Interviewer: How does a binder grip a surface where greasy methionines, valines and leucines lie among charged and polar groups? That is the problem posed by this site on ClpS, the bacterial ATP-dependent Clp protease adapter protein.

The target sequence is: MSEWQQDPQHDFESHVEEDLQEPPMYKVLLHNDDYTTMDFVVEILQRVFNKSHSEAVRIMLNVHHNGIGVCGIYPAEVAETKVAMVHHLARQNGYPLRCSMEEA

The starting minibinder, 94 residues long, is: SAVDEVRRMLASPPWGYHSDLASLARLYRTIKVHYDALKARLAARRRAASSSDDDDDDDDGSSSEEEIEELEEEIEILRLFLDFLAEQIRKAAQ

Structure prediction before any mutation:
């Protein structure tokens, strides 16, 4: 009777059982356009995505070269926040910079 | 490599993002300041790595080499980009 109610002792096991089946992750994507300046894109990559200068340059060039580029990979809620932050900052500065997300 | 990827992308026109002279100049100055700081850090790391006066019991051997390689890669990426920006500024000034 009481033995089957000792599931809390499996806390040790559930603590160890953090599994590989995490929620789906999302790529956050920037899109190329003809109006947003390169310095603004680099600034976004550093401020919103915490990229170093060299990483920000590389990602910005990749967006320009391919039309679209990956800024990072996050759980859905974080990805949504990043997209909203980019759009807010871009529109606040008068830029049409577009950010989107898709499942990784 | 990341350097090779950047070199390839910089060689491939056309460029989409807006590139007026003022924004190019701002970006050049920002990148240049950081580039110079990284070069100073690299020089300092190289001097530290070549010093033999320190106690050899430290665990810094492989970590120091990796840091130098990372700095070298970052510096080369920024150098390629600065060269590109300088060219774009020259074109925009014509």
């Amino acid at each position: 009777m009481s033995e089957w109610q000792q599931d809390p002792q499996h806390d040790f096991e559930s603590h160890v059982e953090e599994d590989l089946q995490e929620p789906p992750m999302y790529k956050v994507l920037l899109h190329n356009d003809d109006y947003t300046t390169m310095d603004f894109v680099v600034e976004i990559l550093q401020r919103v995505f915490n990229k170093s200068h060299s990483e920000a340059v590389r990602i910005m060039l990749n967006v320009h070269h391919n039309g679209i580029g990956v800024c990072g990979i996050y759980p859905a809620e974080v990805a949504e926040t990043k997209v909203a932050m980019v759009h807010h900052l871009a529109r606040q500065n008068g830029y049409p910079l577009r950010c989107s997300m898709e499942e990784a | 490599s990341a350097v090779d990827e950047v070199r390839r992308m910089l060689a491939s026109p056309p460029w989409g993002y807006h590139s007026d002279l003022a924004s190019l100049a701002r970006l050049y100055r920002t990148i240049k300041v950081h580039y110079d700081a990284l070069k100073a850090r690299l020089a300092a790391r190289r001097r530290a790595a070549s010093s033999s006066d320190d106690d050899d019991d430290d665990d810094d051997g492989s970590s120091s080499e990796e840091e130098i390689e990372e700095l070298e890669e970052e510096i080369e990426i920024l150098r390629l980009f600065l060269d590109f920006l300088a060219e774009q500024i020259r074109k925009a000034a014509q």

Designer: It must cover the nonpolar side chains without leaving the polar ones short of partners, and this binder approaches them with three helices and a loop. Every structure and outcome here is computed, with no lab measurement behind it.

Interviewer: What happens with M9F in the binder's first helix and Y17H in its loop?

Designer: Predicted affinity decreases sharply. M9 lies against target L61, N62 and H65, while Y17 grazes target N32, D33 and H64. The variant has no reliable placement, so neither substitution can be singled out.

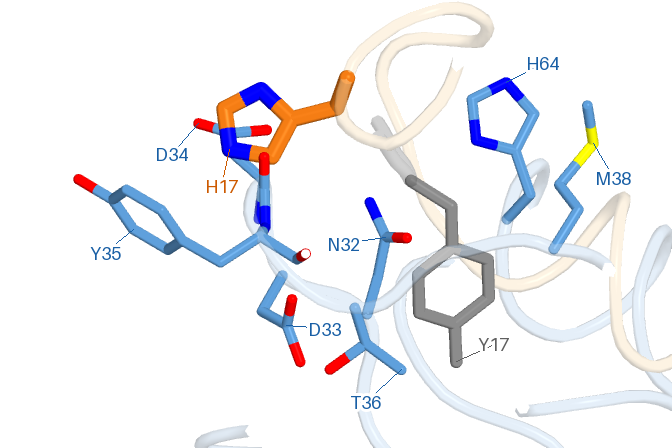
Y17H overlaid on the earlier pose near target N32, D33 and H64, with the old side chain gray, the new one orange and target residues blue. The close-ups each come from a single predicted structure, whose polar contacts are dashed; the text counts only contacts that most of the models share.

Interviewer: And F81R with F84L, in the third helix?

Designer: This is expected to be a much weaker binder. F81 covers target V57 and M60, and F84 covers target M38. The variant's position is uncertain, but arginine's charge plausibly suits that greasy patch poorly.

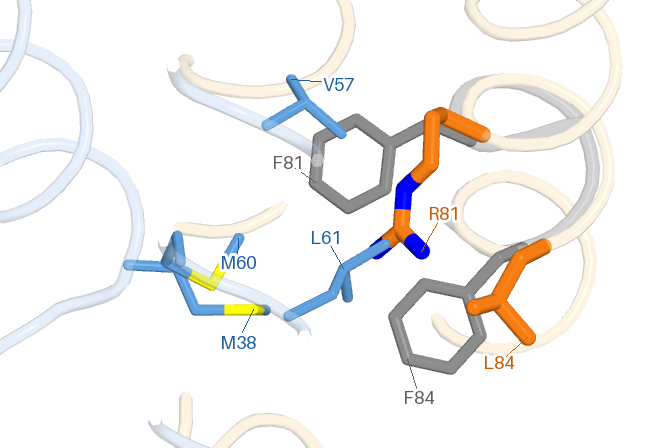
F81R and F84L overlaid on the earlier pose beside target M38, V57 and M60.

Interviewer: What about Y17N and H18R in the loop?

Designer: They are predicted to impair binding severely. H18 normally rests on target Y35 and T37, and asparagine removes the neighboring ring at 17. No dependable complex emerges to show which matters.

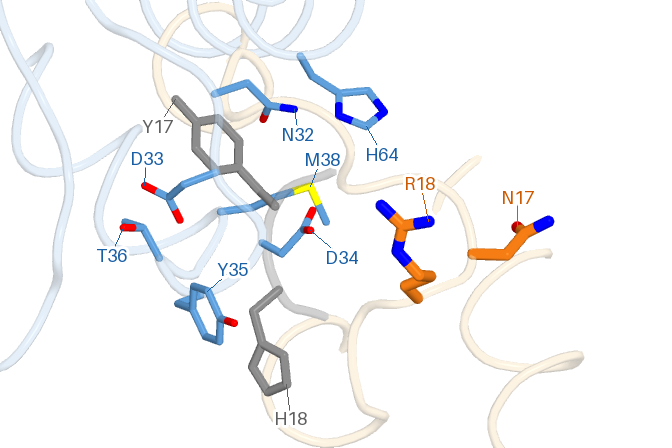
Y17N and H18R overlaid on the earlier pose near target N32, D33 and Y35.

Interviewer: How do W15F and Y17W fare in that loop?

Designer: Predicted affinity increases, and this becomes the parent sequence. Where tyrosine only grazes the target, W17 nestles among its N32, D33, T36, M38, V41, M60, V63, H64 and L97, hydrogen bonding to the D33 and M60 backbones. F15 gives up tryptophan's contact with target L61 but gains a backbone hydrogen bond to H64. Filling that pocket probably helps, though the substitutions come together.

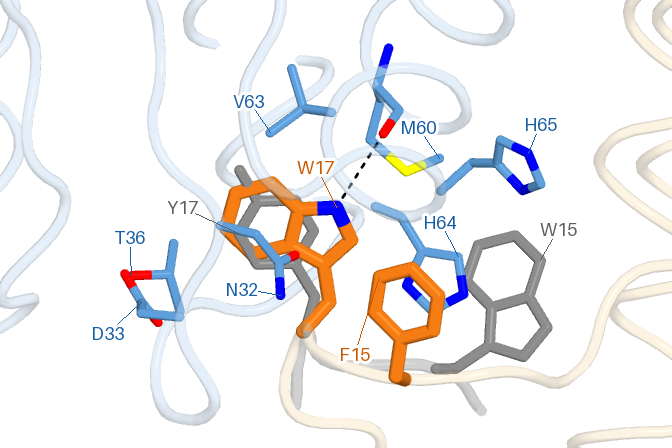
Y17W and W15F with target N32, D33, M60, V63 and H64.

Interviewer: Then W17F with H18K?

Designer: Predicted affinity is essentially unchanged, so the parent sequence stays. F17 keeps most of the pocket contacts, without the hydrogen bond to target M60, suggesting that bond is dispensable. Like histidine, K18 touches target Y35 and T37 and pairs backbones with T36.

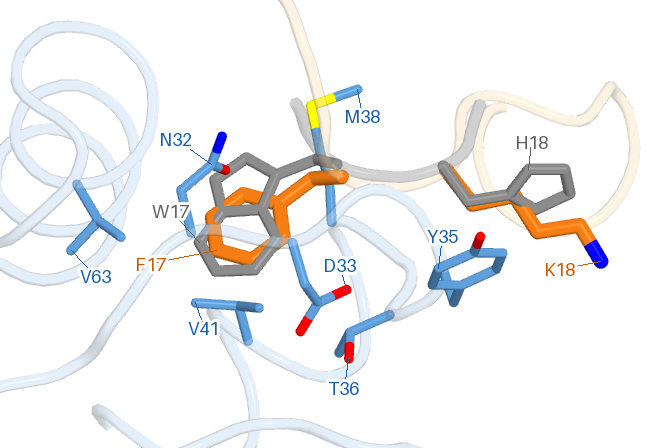
W17F and H18K among target Y35, T36, V41 and V63.

Interviewer: What do F15E and H18E do there?

Designer: They are predicted to impair binding greatly, leaving no trustworthy pose. F15's ring no longer covers target H64, and an acid at 18 may be repelled by target D33 and D34.

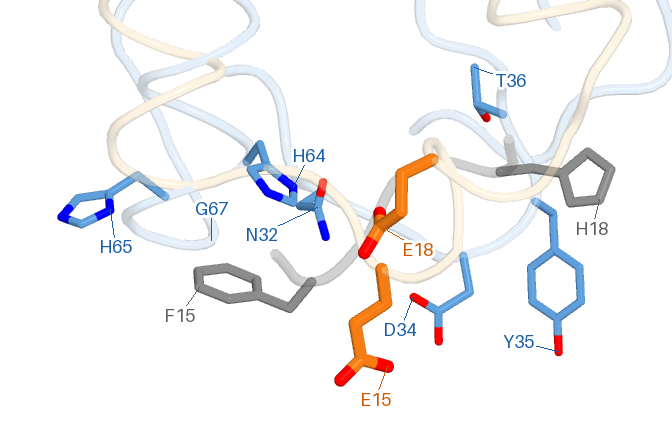
F15E and H18E overlaid on the earlier pose near target D34, Y35 and H64.

Interviewer: And P14N in the loop, with R26E in the second helix?

Designer: A far weaker binder is expected. P14 only brushes target H64, but R26 forms a salt bridge with target D39. Neither replacement holds a steady contact, and charge reversal is a likely contributor.

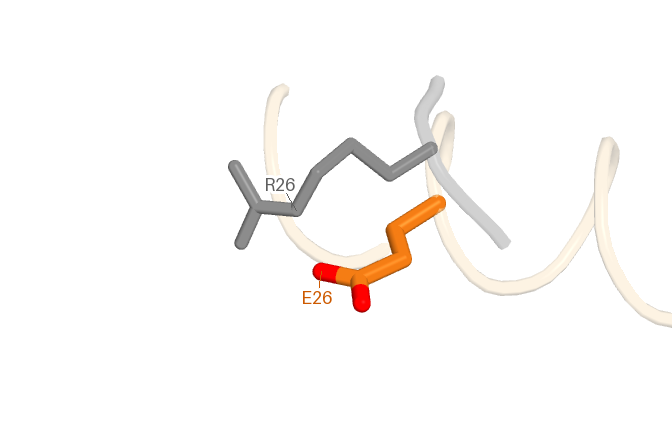
R26E with the old binder overlaid on the new pose, and no target residue near enough to draw.

Interviewer: What of the loop substitutions H18I and S19W?

Designer: Predicted affinity decreases steeply. I18 retains histidine's contacts, and W19 reaches target M38 and H64, where serine just skims M38. Binder L24 gains contact with M38 as F84 loses it. The added bulk may disturb the packing, but the contacts give no clear explanation.

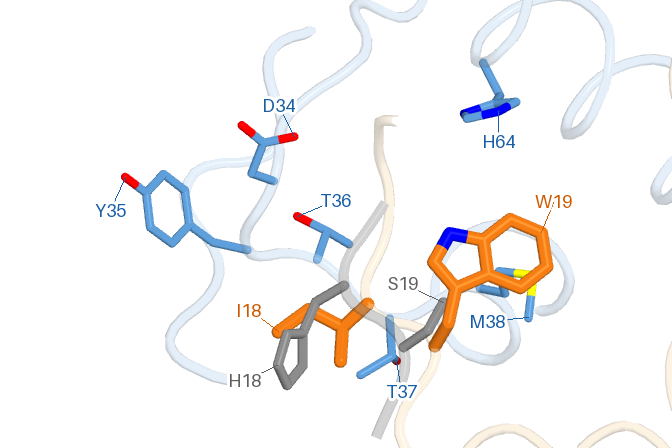
H18I and S19W beside target Y35, T37, M38 and H64.

Interviewer: Suppose P14A is paired with L85R in the third helix?

Designer: That is expected to be a much weaker binder, with no settled placement. P14 and L85 only graze target H64 and M38, respectively. Proline may shape the loop, and arginine may be unwelcome beside methionine.

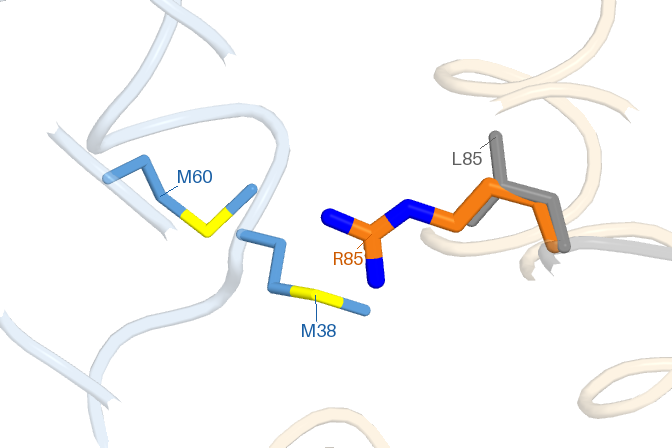
L85R overlaid on the earlier pose near target M38 and M60.

Interviewer: How about V6I in the first helix and S23M in the second?

Designer: Together they are predicted to impair binding heavily. I6 adds target L61 to valine's contact with R58, and M23 adds target D39 to serine's contact with T37. Binder L27 loses target V42, which hardly explains so large a drop.

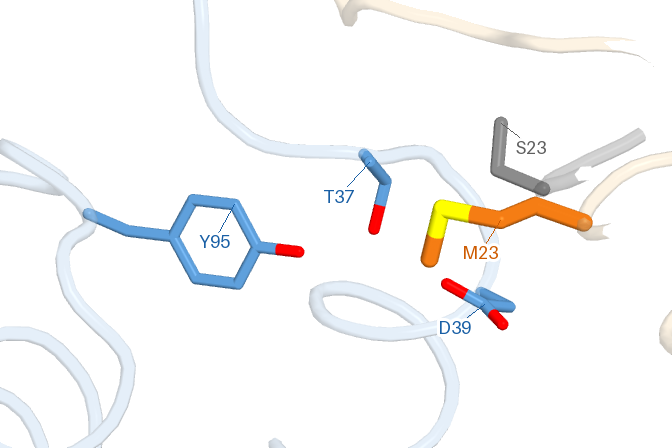
S23M beside target T37, D39 and Y95.

Interviewer: And L24K with H34F, both in the second helix?

Designer: Predicted affinity decreases drastically, and the pose becomes unreliable. Lysine puts a charge where L24 brushes target M38, and phenylalanine cannot reproduce H34's hydrogen bond to target H53. Either could contribute.

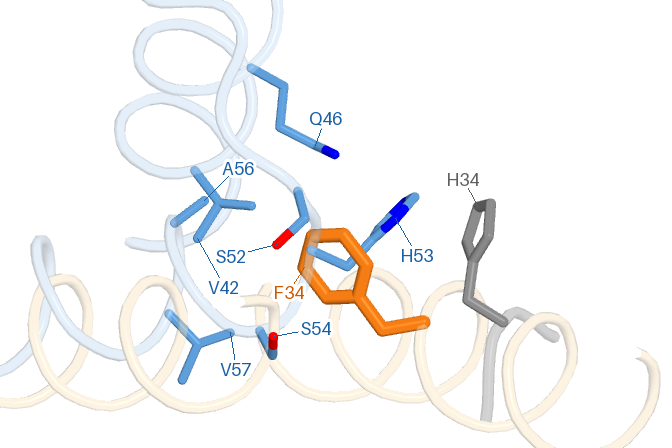
H34F overlaid on the earlier pose near target V42, H53 and S54.

Interviewer: What comes of M9A in the first helix and I31S in the second?

Designer: The pair is predicted to improve binding and joins the parent sequence. A9 keeps target L61 and H65, loses N62, and gains a backbone hydrogen bond to H64, as does binder S12. S31 hydrogen bonds to target H53, which isoleucine scarcely touches, although binder I77 loses target S54. Smaller side chains may allow a closer fit, but the credit cannot be divided.

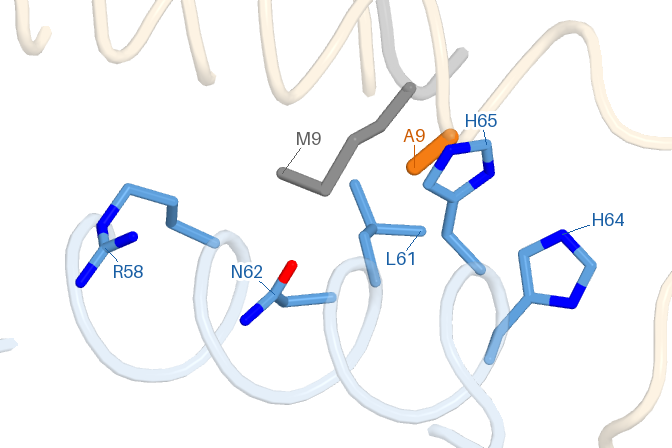
M9A beside target L61, N62, H64 and H65.

Interviewer: What about A2E and H34T, in the same two helices?

Designer: Predicted affinity holds about level, so neither is kept. E2 forms a salt bridge with target R58, which alanine only skims. T34 still touches target H53, but binder T30 loses H53 and L78 loses target V57. Gains and losses may cancel.

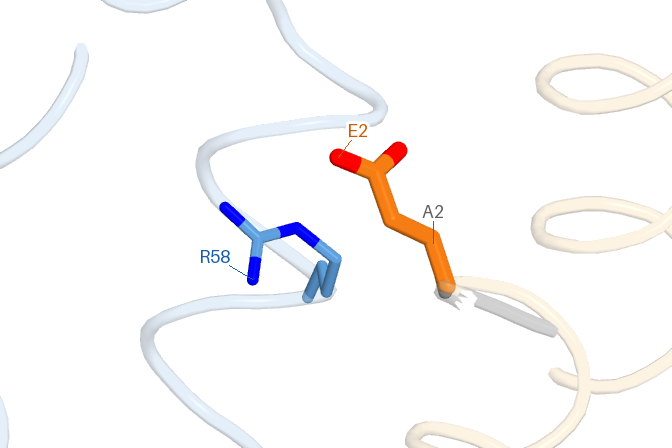
A2E beside target R58.

Interviewer: And S19Q in the loop, with E74Q in the third helix?

Designer: This variant is expected to bind about as well, and the parent sequence stands. Q19 leans on target M38 more than serine does. Q74 touches target S54 without glutamate's hydrogen bond, so that bond seems nonessential.

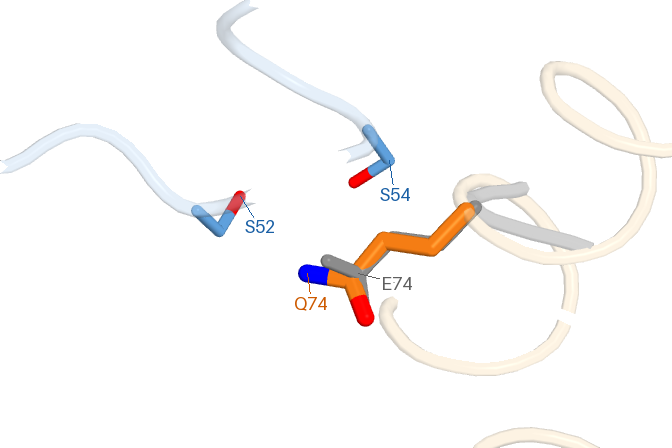
E74Q beside target S52 and S54.

Interviewer: How do E74Y and F81Y behave in the third helix?

Designer: They are predicted to impair binding. Y74 still hydrogen bonds to target S54 and adds E55. Y81 keeps target V57, M60 and L61 but loses M38, perhaps because its hydroxyl sits poorly among nonpolar neighbors.

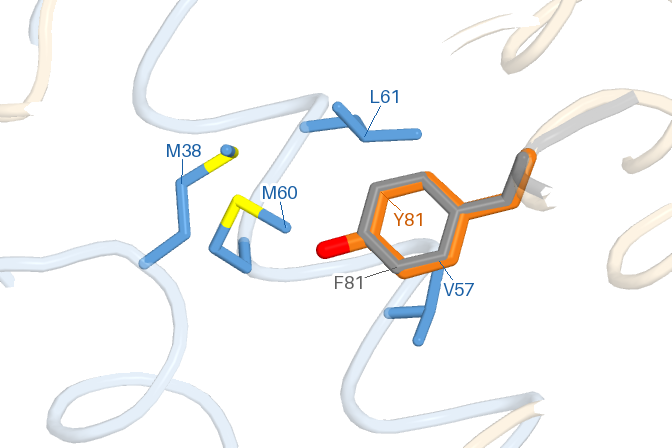
F81Y among target M38, V57, M60 and L61.

Interviewer: What about W17T in the loop with F81I in that helix?

Designer: Predicted affinity decreases enormously, with no credible pose. Both rings contact target M38 and M60, and shorter, branched side chains probably cannot fill their places.

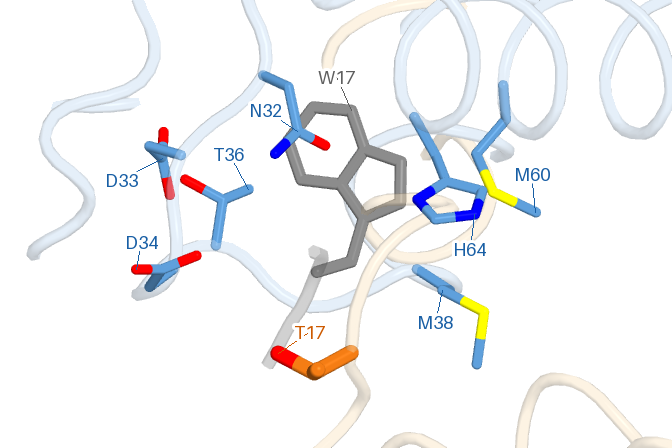
W17T overlaid on the earlier pose near target N32, T36, M38 and M60.

Interviewer: And D20L in the loop with F84Y in the third helix?

Designer: A weaker binder is expected. Position 20 still only grazes target T37, and 84 still covers target M38. Elsewhere, binder A9 and S12 loosen their hold on target H64, and F15 loses M38, for no evident reason.

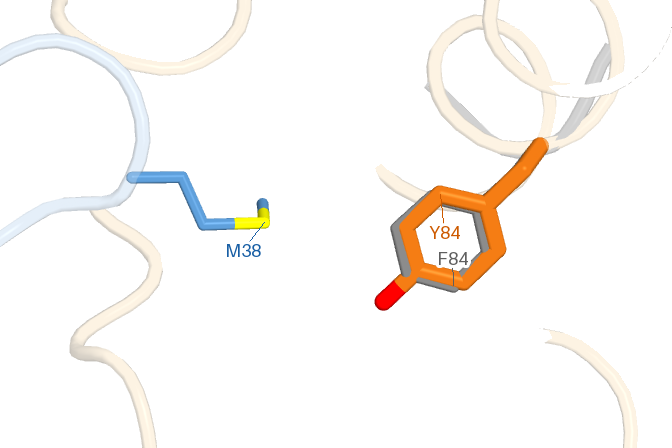
F84Y beside target M38.

Interviewer: Which design comes out best overall?

Designer: The one carrying M9A, W15F, Y17W and I31S. It is expected to be a far stronger binder than the start, with a confidently modelled interface.

Its sequence is: SAVDEVRRALASPPFGWHSDLASLARLYRTSKVHYDALKARLAARRRAASSSDDDDDDDDGSSSEEEIEELEEEIEILRLFLDFLAEQIRKAAQ

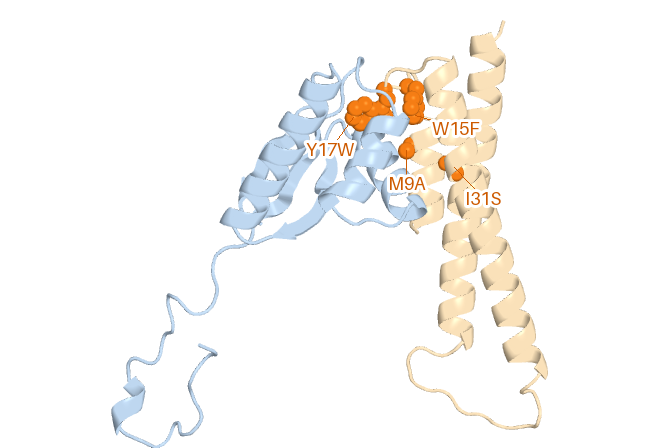
The final complex, with the target pale blue, the binder pale orange and side chains that differ from the start as orange spheres.

Interviewer: So what does this target want from a binder?

Designer: The predictions favor a large aromatic, tryptophan or phenylalanine, at binder position 17, in the pocket lined by target V41, M60, V63 and L97. They favor phenylalanines at 15, 81 and 84 around target M38, with L27 and L78 extending the nonpolar cover to target V42 and V57.

At the rim, they favor alanine at 9 near target H64, serine at 31 facing target H53, and arginine at 26 opposite target D39. Histidine or lysine serves at 18, whose backbone pairs with target T36.

They disfavor small or polar residues at 17, charges or hydroxyls against the greasy patch, acids near the target's aspartates, and bulky additions made merely to gain contacts. Since the substitutions all come in pairs, each single-position preference remains an inference.